# Pairs of Changes in a Nanobody Against a Nucleotidyltransferase Domain

Target, a nucleotidyltransferase domain-containing protein from Chloroflexota (possibly one domain of it): MSAAQKQGVSADTLNKIVEKLVALASPSKIILFGSNARGEATPRSDLDILVIERELTTQHAEALRLGRALRHFMLPIDLVVVSETQFNRYRQVPGTVYYNSQKEGRVLYAQ

Binder, a nanobody of 113 residues, as it starts: QVQLVESGGGLVQPGRSLRLSCAASGYTLSNSAVAWYRQAPGKQRELVASIYYGDNTEYADSVKGRFTISRDNGKNTVYLQMNSLKPEDTAVYYCNVAVINYWGQGTQVTVSS

Backbone model:
């Protein structure tokens, strides 16, 4: 069994999520993090995805917009949406999701 | 069932070129994130180049302008064209498919006079 199959989410489904996010947000980067990135996920685990956009006015509103668009996948997707500026500011700060995603995350898309 | 087979490595003189191939079976590489990594003796594995959905690419600073990653969907293969090779490029090169975190067995590249 591949690592993707052990995560409880198929590789095909992850690729479709990436395609959808690219179409909706034109992100600069998409990073898989959390238990799925570490190979520790179960079928009950959230799918933790960091979406980095070049410019972002309202983080909460964007996360809701993208989350609604992904609802049809019927998965527990936990989206974190940030600007490049915010990501770059905190990626060197231990304890943040940005630091951890850079260190142990798997980059699924970059532009 | 998924297999990634790297090939194209060898012994070459500095300044020469090699083209590495990462051929997949049991998994379709088109639109997937695929990366080349390398590991030199006694060092940690490091990212060299990545290709993503829409064929966007990224490169490590040490290889920019010398290496080019590409893909041929008809052959289900990702390539790494390595030009102007230097002794410090000596390593085992691995390909990785990010969404499944799957690694090939690697191909040795040795750059020496």
């Amino acid at each position: 069994m591949s690592a993707a199959q052990k995560q409880g989410v198929s590789a095909d489904t992850l690729n479709k999520i990436v395609e959808k996010l690219v179409a909706l947000a034109s992100p600069s980067k998409i990073i898989l993090f959390g238990s799925n990135a570490r190979g520790e996920a179960t079928p009950r685990s959230d799918l933790d995805i960091l979406v980095i956009e070049r410019e972002l006015t309202t983080q909460h509103a964007e996360a809701l917009r993208l989350g609604r668009a992904l609802r049809h996948f019927m998965l527990p997707i936990d989206l974190v949406v940030v600007s490049e500026t915010q990501f770059n500011r905190y990626r060197q700060v231990p304890g943040t999701v940005y630091y951890n995603s850079q260190k142990e995350g798997r980059v699924l898309y970059a532009q | 069932q998924v297999q990634l087979v790297e090939s194209g490595g060898g012994l070459v003189q500095p300044g020469r070129s090699l083209r590495l191939s990462c051929a997949a079976s049991g998994y379709t590489l088109s639109n997937s994130a695929v990366a080349w990594y390398r590991q030199a003796p006694g060092k940690q594995r490091e990212l060299v180049a990545s290709i993503y959905y829409g064929d966007n690419t990224e490169y490590a600073d040490s290889v920019k302008g010398r290496f080019t990653i590409s893909r041929d969907n008809g052959k289900n293969t990702v390539y790494l064209q390595m030009n102007s090779l230097k002794p410090e490029d000596t390593a085992v090169y691995y390909c990785n498919v990010a969404v499944i975190n799957y690694w090939g067995q690697g191909t040795q590249v040795t750059v020496s006079s």

## The site and the ground rules

Residues are numbered sequentially along each chain. The target offers a helix face (Ala11, Leu14, Asn15, Val18, Glu19, Val22), strand residues (Lys29 and Arg106 to Ala110) and a loop residue, Gln111.

In the starting binder, Tyr27 and Ser32 of CDR1 hydrogen-bond to target Asn15, and Tyr27 also rests on Ala11. In CDR2, Tyr52 covers Val107 to Ala110, Tyr53 meets Glu19, Val22 and Tyr109, and Asn56 bonds to Tyr109 and Ala110. CDR3 lies over Arg106 and the start of the helix.

Structures and outcomes alike are computed by a prediction model, not measured, and real binding may differ. Each mutant carries two changes to the reference, the best design so far. A mutant that does better becomes the new reference. Results belong to the pair unless another mutant separates the two.

## Y52M and N56F

Q: Binder Tyr52 lies along target Val107, Leu108, Tyr109 and Ala110. Asn56 hydrogen-bonds to Tyr109 and to the backbone of Ala110, and touches Gln111. Would you expect Y52M with N56F to loosen this binder's hold on the target?

A: Yes, it is predicted to loosen it greatly, and the starting design remains the reference. The model finds no dependable placement for the mutant, so there are no new contacts to read. A likely reason is that Met52 lacks an aromatic ring and Phe56 cannot hydrogen-bond through its side chain.

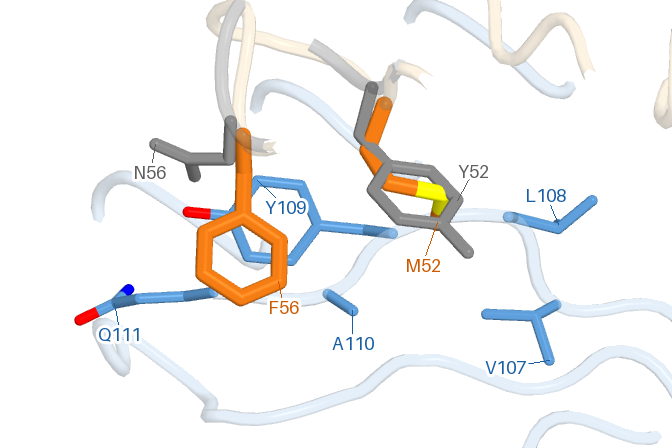
Y52M and N56F laid onto the earlier design's pose, old side chains gray, new ones orange, and target Val107, Leu108, Tyr109, Ala110 and Gln111 blue. The close-ups each come from a single predicted structure, whose polar contacts are dashed; the text follows the consensus of the predictions, so the two can differ.

## Y52T and Y53F

Q: Tyr52 covers the same four strand residues, while its neighbor Tyr53 sits against target Glu19, Val22 and Tyr109. Is the binding of the binder to the target lower or higher after Y52T with Y53F?

A: Much lower, by prediction, so the reference is unchanged. Again the complex has no reliable modelled arrangement. Thr52 is far smaller than tyrosine and probably leaves much of the strand uncovered. Phe53 loses only a hydroxyl, but this pair cannot show whether that matters.

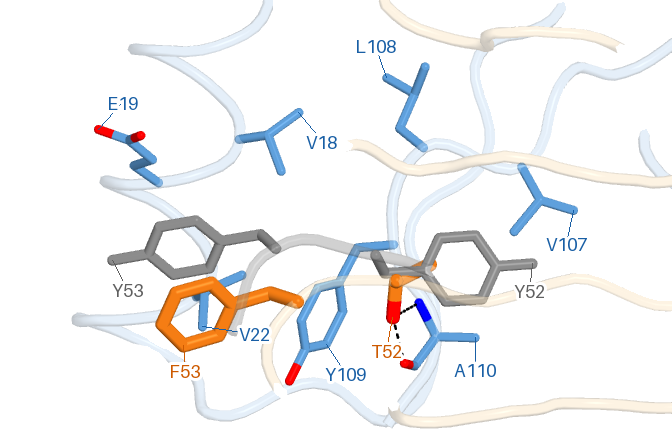
Y52T and Y53F beside target Val18, Glu19, Val22, Val107, Leu108, Tyr109 and Ala110.

## Y27L and N101L

Q: Tyr27 in CDR1 rests on target Ala11 and hydrogen-bonds to Asn15. Asn101 in CDR3 lies against Arg106. Would Y27L with N101L leave the binder binding the target any differently from the reference?

A: Yes, far more weakly, according to the model, and the reference stays put. The binding pose is too uncertain to interpret. Both leucines replace polar groups with purely greasy ones, and Leu27 cannot keep a side-chain hydrogen bond to Asn15, which may contribute.

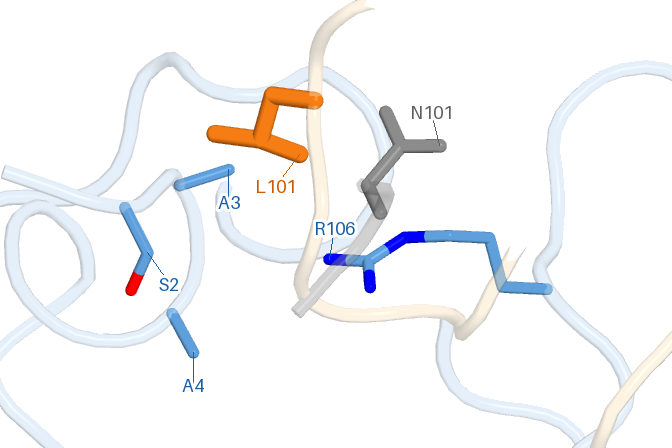
N101L laid onto the earlier design's pose, near target Ser2, Ala3, Ala4 and Arg106.

## Y52R and I100Y

Q: Tyr52 spans target Val107 to Ala110, and Ile100 in CDR3 touches Ala11. Would you expect Y52R with I100Y to loosen the binder's hold?

A: Yes, a large loosening is predicted, and the reference is kept. The model cannot settle how the two proteins meet. Arg52 brings a positive charge to a largely nonpolar stretch of strand, a plausible cause, though the bulkier Tyr100 may share the blame.

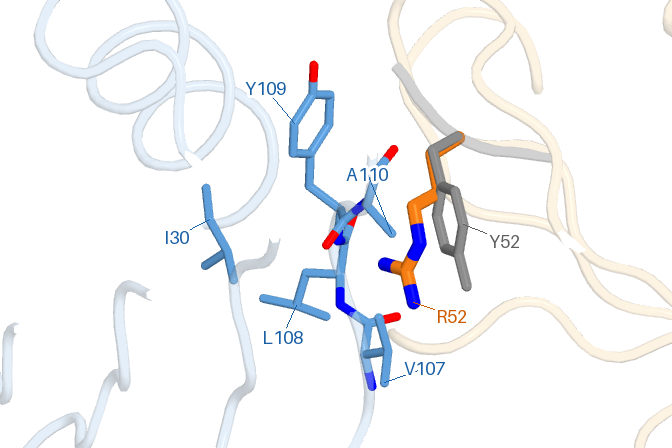
Y52R laid onto the earlier design's pose, with target Ile30, Val107, Leu108, Tyr109 and Ala110.

## N31F and Y52H

Q: Asn31 in CDR1 only grazes target Asn15 and Glu19, while Tyr52 covers the strand from Val107 to Ala110. Is binding lower or higher after N31F with Y52H?

A: Much lower, the model predicts, so the reference does not move. No trustworthy pose emerges. His52 still has a ring, but a smaller and more polar one than tyrosine's, which may suit the strand less well. The part played by Phe31 cannot be separated.

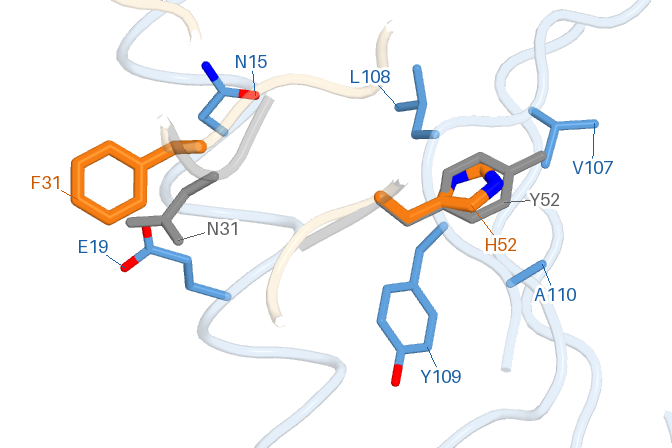
Y52H and N31F laid onto the earlier design's pose, with target Asn15, Glu19, Val107, Leu108, Tyr109 and Ala110.

## N31K and Y52N

Q: The same two positions change again: Asn31, at the edge of Asn15 and Glu19, and Tyr52, on the strand. Would N31K with Y52N leave the binder binding any differently from the reference?

A: Yes, much more weakly, as predicted, and the starting design is still the reference. The modelled complex is again unreliable. Asn52 is small and polar, and probably a poor substitute for tyrosine's broad ring. Lys31 places a positive charge near acidic Glu19, but any benefit does not rescue the pair.

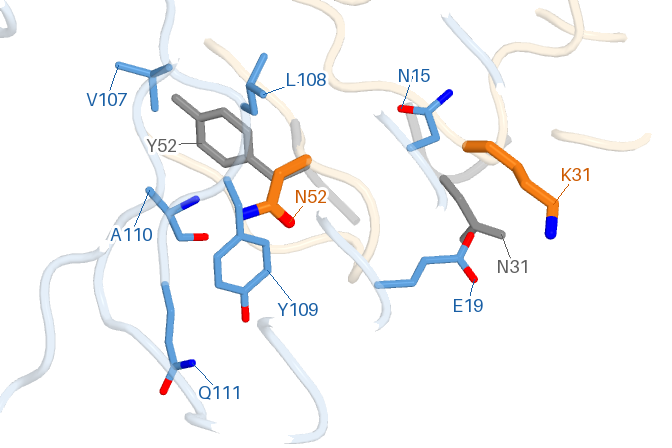
Y52N and N31K laid onto the earlier design's pose, with target Asn15, Glu19, Val107, Leu108, Tyr109, Ala110 and Gln111.

## Y52F and N56G

Q: Tyr52 covers Val107 to Ala110. Asn56 bonds to Tyr109 and to the backbone of Ala110, and rests on Gln111. Would you expect Y52F with N56G to loosen the hold?

A: Yes, it is predicted to loosen, plainly but not drastically, and the reference is retained. This time the contacts are readable. Phe52 keeps all four strand contacts, whereas Gly56 has only a marginal touch on Ala110. Binder Glu58 gains a salt bridge with target Lys29. The likely cost is the missing side chain at 56, though the lost Tyr52 hydroxyl cannot be excluded.

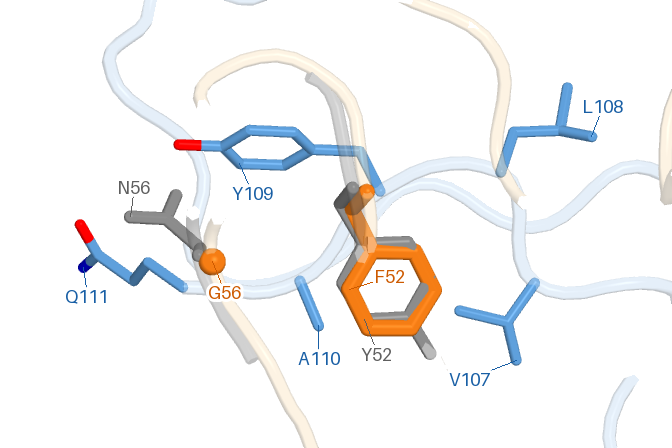
Y52F and N56G beside target Val107, Leu108, Tyr109, Ala110 and Gln111.

## S32M and N56Y

Q: Ser32 in CDR1 hydrogen-bonds to target Asn15, and Asn56 makes its bonds to Tyr109 and Ala110. Is binding lower or higher after S32M with N56Y?

A: Lower, the prediction says, so the reference stands. Met32 touches Asn15 without a hydrogen bond, and Tyr56 rests on Ala110 and Gln111 without one. Elsewhere, Tyr27 loses both its contacts and Tyr52 loses Leu108, while Glu58 pairs with Lys29 and Ala98 reaches Leu108. Lost polar bonding probably outweighs the gains.

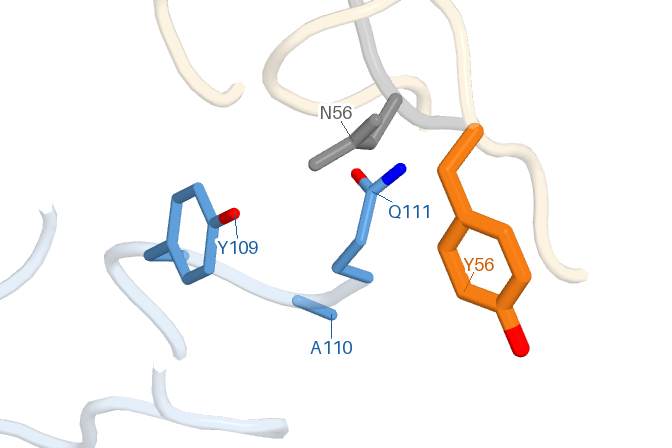
N56Y beside target Tyr109, Ala110 and Gln111.

## N31T and I100L

Q: Asn31 skims target Asn15 and Glu19, and Ile100 rests on Ala11. Would N31T with I100L leave the binder binding any differently from the reference?

A: Yes, more strongly, by prediction, and this mutant becomes the new reference. Yet Thr31 still only skims the same residues, Leu100 still rests on Ala11, and the backbone hydrogen bond from Val99 to Arg106 is lost. The contacts do not explain the gain.

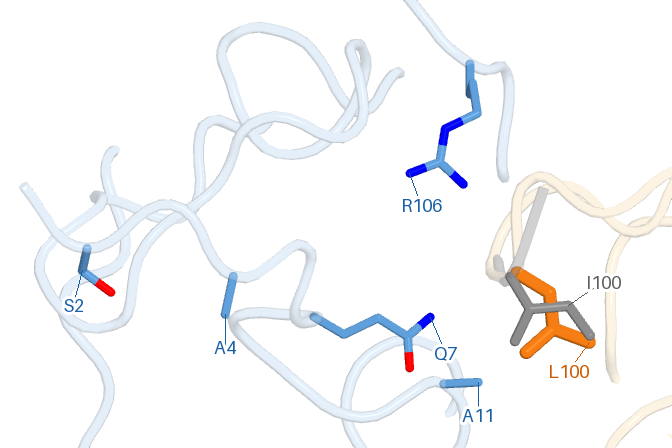
I100L beside target Ser2, Ala4, Gln7, Ala11 and Arg106.

## Y53R and V99I

Q: In the new reference, Tyr53 meets target Glu19, Val22 and Tyr109, and Val99 lies against Ala11, Leu14 and Asn15. Would you expect Y53R with V99I to loosen the hold?

A: Yes, very substantially in the model, and the reference is unchanged. Arg53 makes only slight contact with Glu19 and Ala110. Ile99 keeps Leu14 and Asn15, loses Ala11, and forms a backbone hydrogen bond to Gln7. Tyr27 and Ser32 lose their contacts with the helix, which a Glu58 salt bridge to Lys29 and an Asn101 contact with Gln5 do not offset. Arginine's charge could suit Glu19, but it apparently does not replace tyrosine's ring.

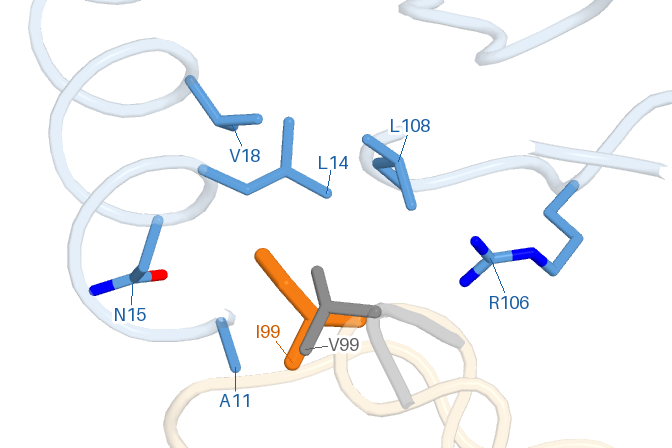
V99I beside target Ala11, Leu14, Asn15, Val18, Arg106 and Leu108.

## S32T and A98V

Q: Ser32 hydrogen-bonds to target Asn15, and Ala98 in CDR3 makes a backbone hydrogen bond to Arg106. Is binding lower or higher after S32T with A98V?

A: Higher, as predicted, and this mutant is the reference from here on. Thr32 keeps the bond to Asn15. Val98 keeps its backbone bond and also rests on Arg106. Valine's larger side chain may explain part of the gain, although the pair is never split.

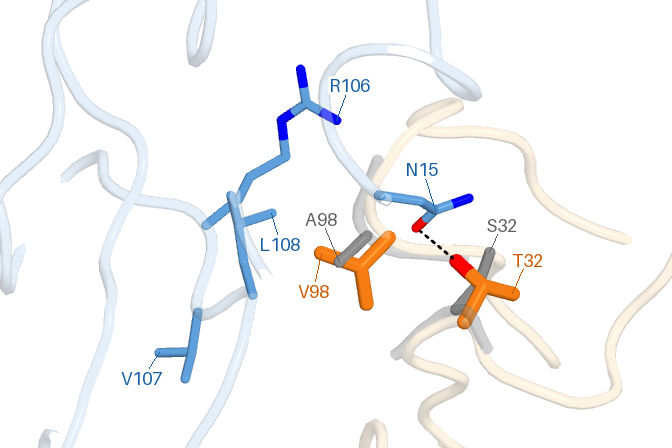
A98V and S32T beside target Asn15, Arg106, Val107 and Leu108.

## A33Y and Y53F

Q: Ala33 in CDR1 lightly brushes target Val107 and Leu108, and Tyr53 sits on Glu19, Val22 and Tyr109. Would A33Y with Y53F leave the binder binding any differently from the reference?

A: Yes, far more weakly, in the model's estimate, and the reference holds. It gives no pose worth reading. Tyr33 is much bulkier than alanine and may not fit, but the pair leaves this unproven.

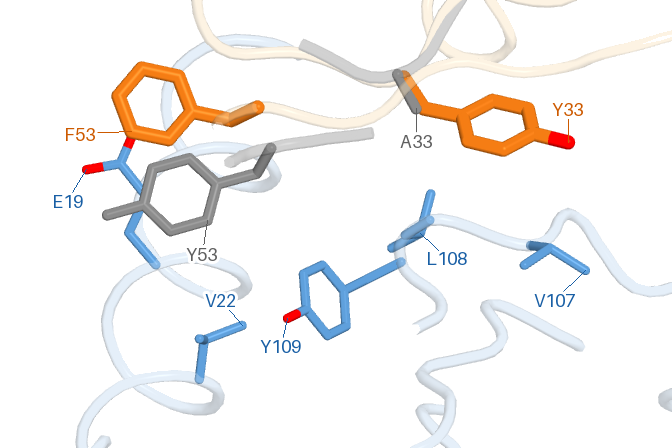
Y53F and A33Y laid onto the earlier design's pose, with target Glu19, Val22, Val107, Leu108 and Tyr109.

## Y52L and V98W

Q: Tyr52 covers Val107 to Ala110. Val98 rests on Arg106 and bonds to it through its backbone. Would you expect Y52L with V98W to loosen the hold?

A: Yes, a severe loosening is predicted, so the reference is kept. The interface cannot be modelled with confidence. Leu52 is greasy but has no aromatic ring, a probable weakness. Trp98 is also far larger than valine.

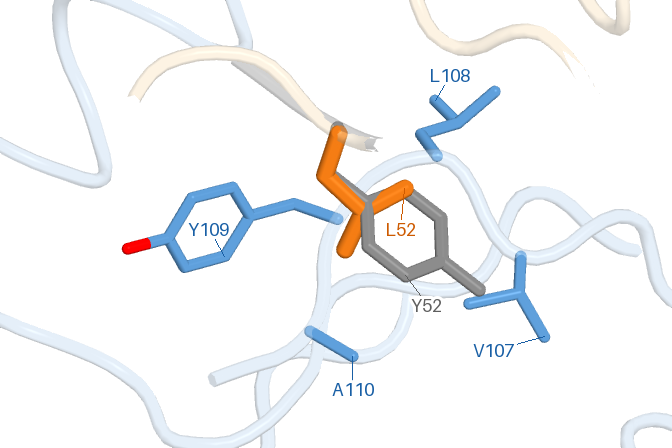
Y52L laid onto the earlier design's pose, with target Val107, Leu108, Tyr109 and Ala110.

## T32L and Y53K

Q: Thr32 hydrogen-bonds to target Asn15, while Tyr53 lies against Glu19, Val22 and Tyr109. Is binding lower or higher after T32L with Y53K?

A: Much lower, by the model's reckoning, and the reference is unchanged. No stable picture of the complex results. Leu32 cannot hydrogen-bond through its side chain, and Lys53 swaps a ring for a flexible charged chain; either could be responsible.

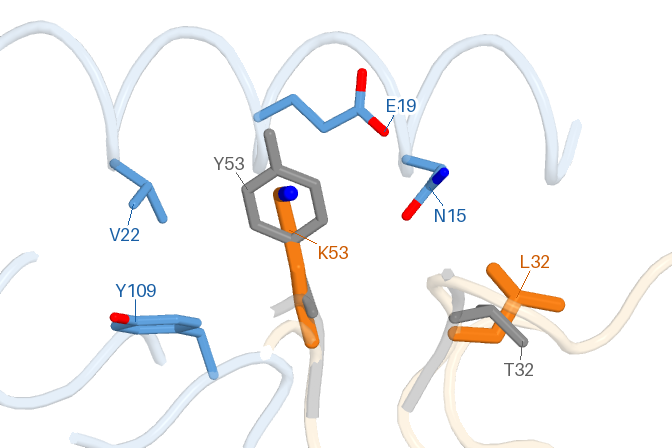
Y53K and T32L beside target Asn15, Glu19, Val22 and Tyr109.

## Y52L and E58D

Q: Tyr52 covers the strand, and Glu58 in CDR2 touches target Ala110. Would Y52L with E58D leave the binder binding any differently from the reference?

A: Yes, much more weakly, it is predicted, and the reference remains. The modelled pose is once more unreliable. Leu52 again lacks the ring, the likelier problem, while Asp58 is shorter than glutamate and may reach less far.

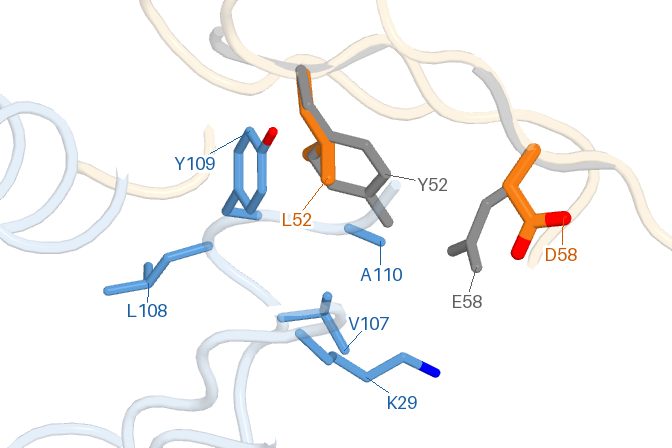
Y52L and E58D laid onto the earlier design's pose, with target Lys29, Val107, Leu108, Tyr109 and Ala110.

## N56T and Y102L

Q: Asn56 bonds to target Tyr109 and to the backbone of Ala110, and rests on Gln111. Tyr102 in CDR3 has no lasting contact with the target. Would you expect N56T with Y102L to loosen the hold?

A: No, it is predicted to tighten it, and this mutant becomes the reference. Thr56 keeps the bond to the Ala110 backbone and the contact with Gln111, but gives up the bond to Tyr109. Leu102 also lacks a lasting contact. Nothing in these contacts accounts for the improvement.

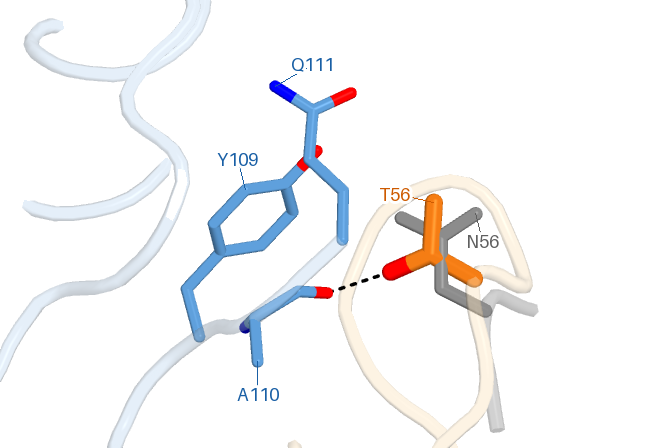
N56T beside target Tyr109, Ala110 and Gln111.

## Y53F and T56G

Q: Tyr53 meets Glu19, Val22 and Tyr109, and Thr56 bonds to the Ala110 backbone and rests on Gln111. Is binding lower or higher after Y53F with T56G?

A: Lower, the model expects, so the reference is not replaced. Phe53 keeps all three contacts, while Gly56 only skims Ala110. Loss of the side chain at 56 is the likelier cause, though the Tyr53 hydroxyl may matter too.

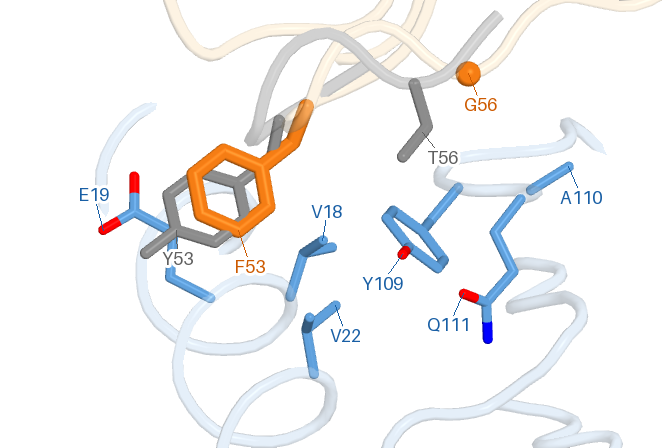
Y53F and T56G beside target Val18, Glu19, Val22, Tyr109, Ala110 and Gln111.

## The best design overall

The best design is the mutant that added N56T and Y102L. It also carries N31T, S32T, A98V and I100L.

Final binder: QVQLVESGGGLVQPGRSLRLSCAASGYTLSTTAVAWYRQAPGKQRELVASIYYGDTTEYADSVKGRFTISRDNGKNTVYLQMNSLKPEDTAVYYCNVVVLNLWGQGTQVTVSS

It is predicted to bind far better than the starting design, with a confidently modelled interface that includes a salt bridge from Glu58 to target Lys29.

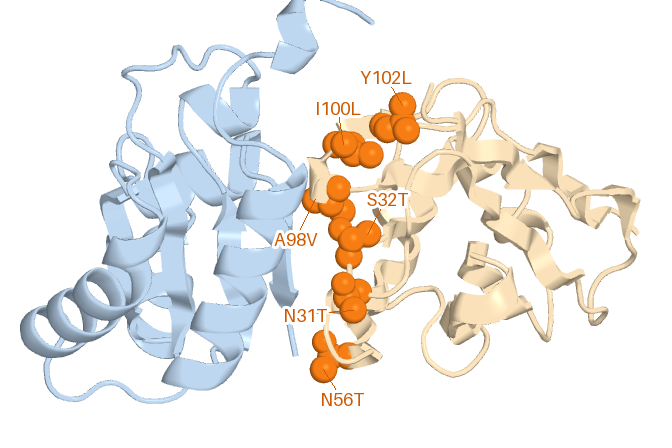
The whole final complex, target pale blue and binder pale orange, with side chains that differ from the start as orange spheres.

## What this target wants from a binder

The predictions favor a large aromatic residue at position 52, set against target Val107 to Ala110. Every replacement there coincides with weaker predicted binding. Phenylalanine, which keeps the contacts, comes with a milder loss than methionine, leucine, threonine, asparagine, histidine or arginine, but all were tested in pairs.

Position 53 appears to want an aromatic ring against Glu19, Val22 and Tyr109. Lysine and arginine both accompany large losses. Phenylalanine can keep the contacts, but its own effect is never isolated.

Position 56 favors a compact polar side chain that can bond to the Ala110 backbone: threonine appears in the best design, whereas glycine, tyrosine and phenylalanine all appear in weaker mutants. Position 32 likewise favors a small hydroxyl residue facing Asn15, with methionine and leucine best avoided.

In CDR3, valine at 98 and leucine at 100 belong to improved pairs, while tryptophan at 98 and tyrosine at 100 belong to much weaker ones, so modest nonpolar side chains look safer than bulky ones. Keeping Tyr27, Ala33, Glu58, Val99 and Asn101 is also sensible, though each was changed only once, alongside another residue.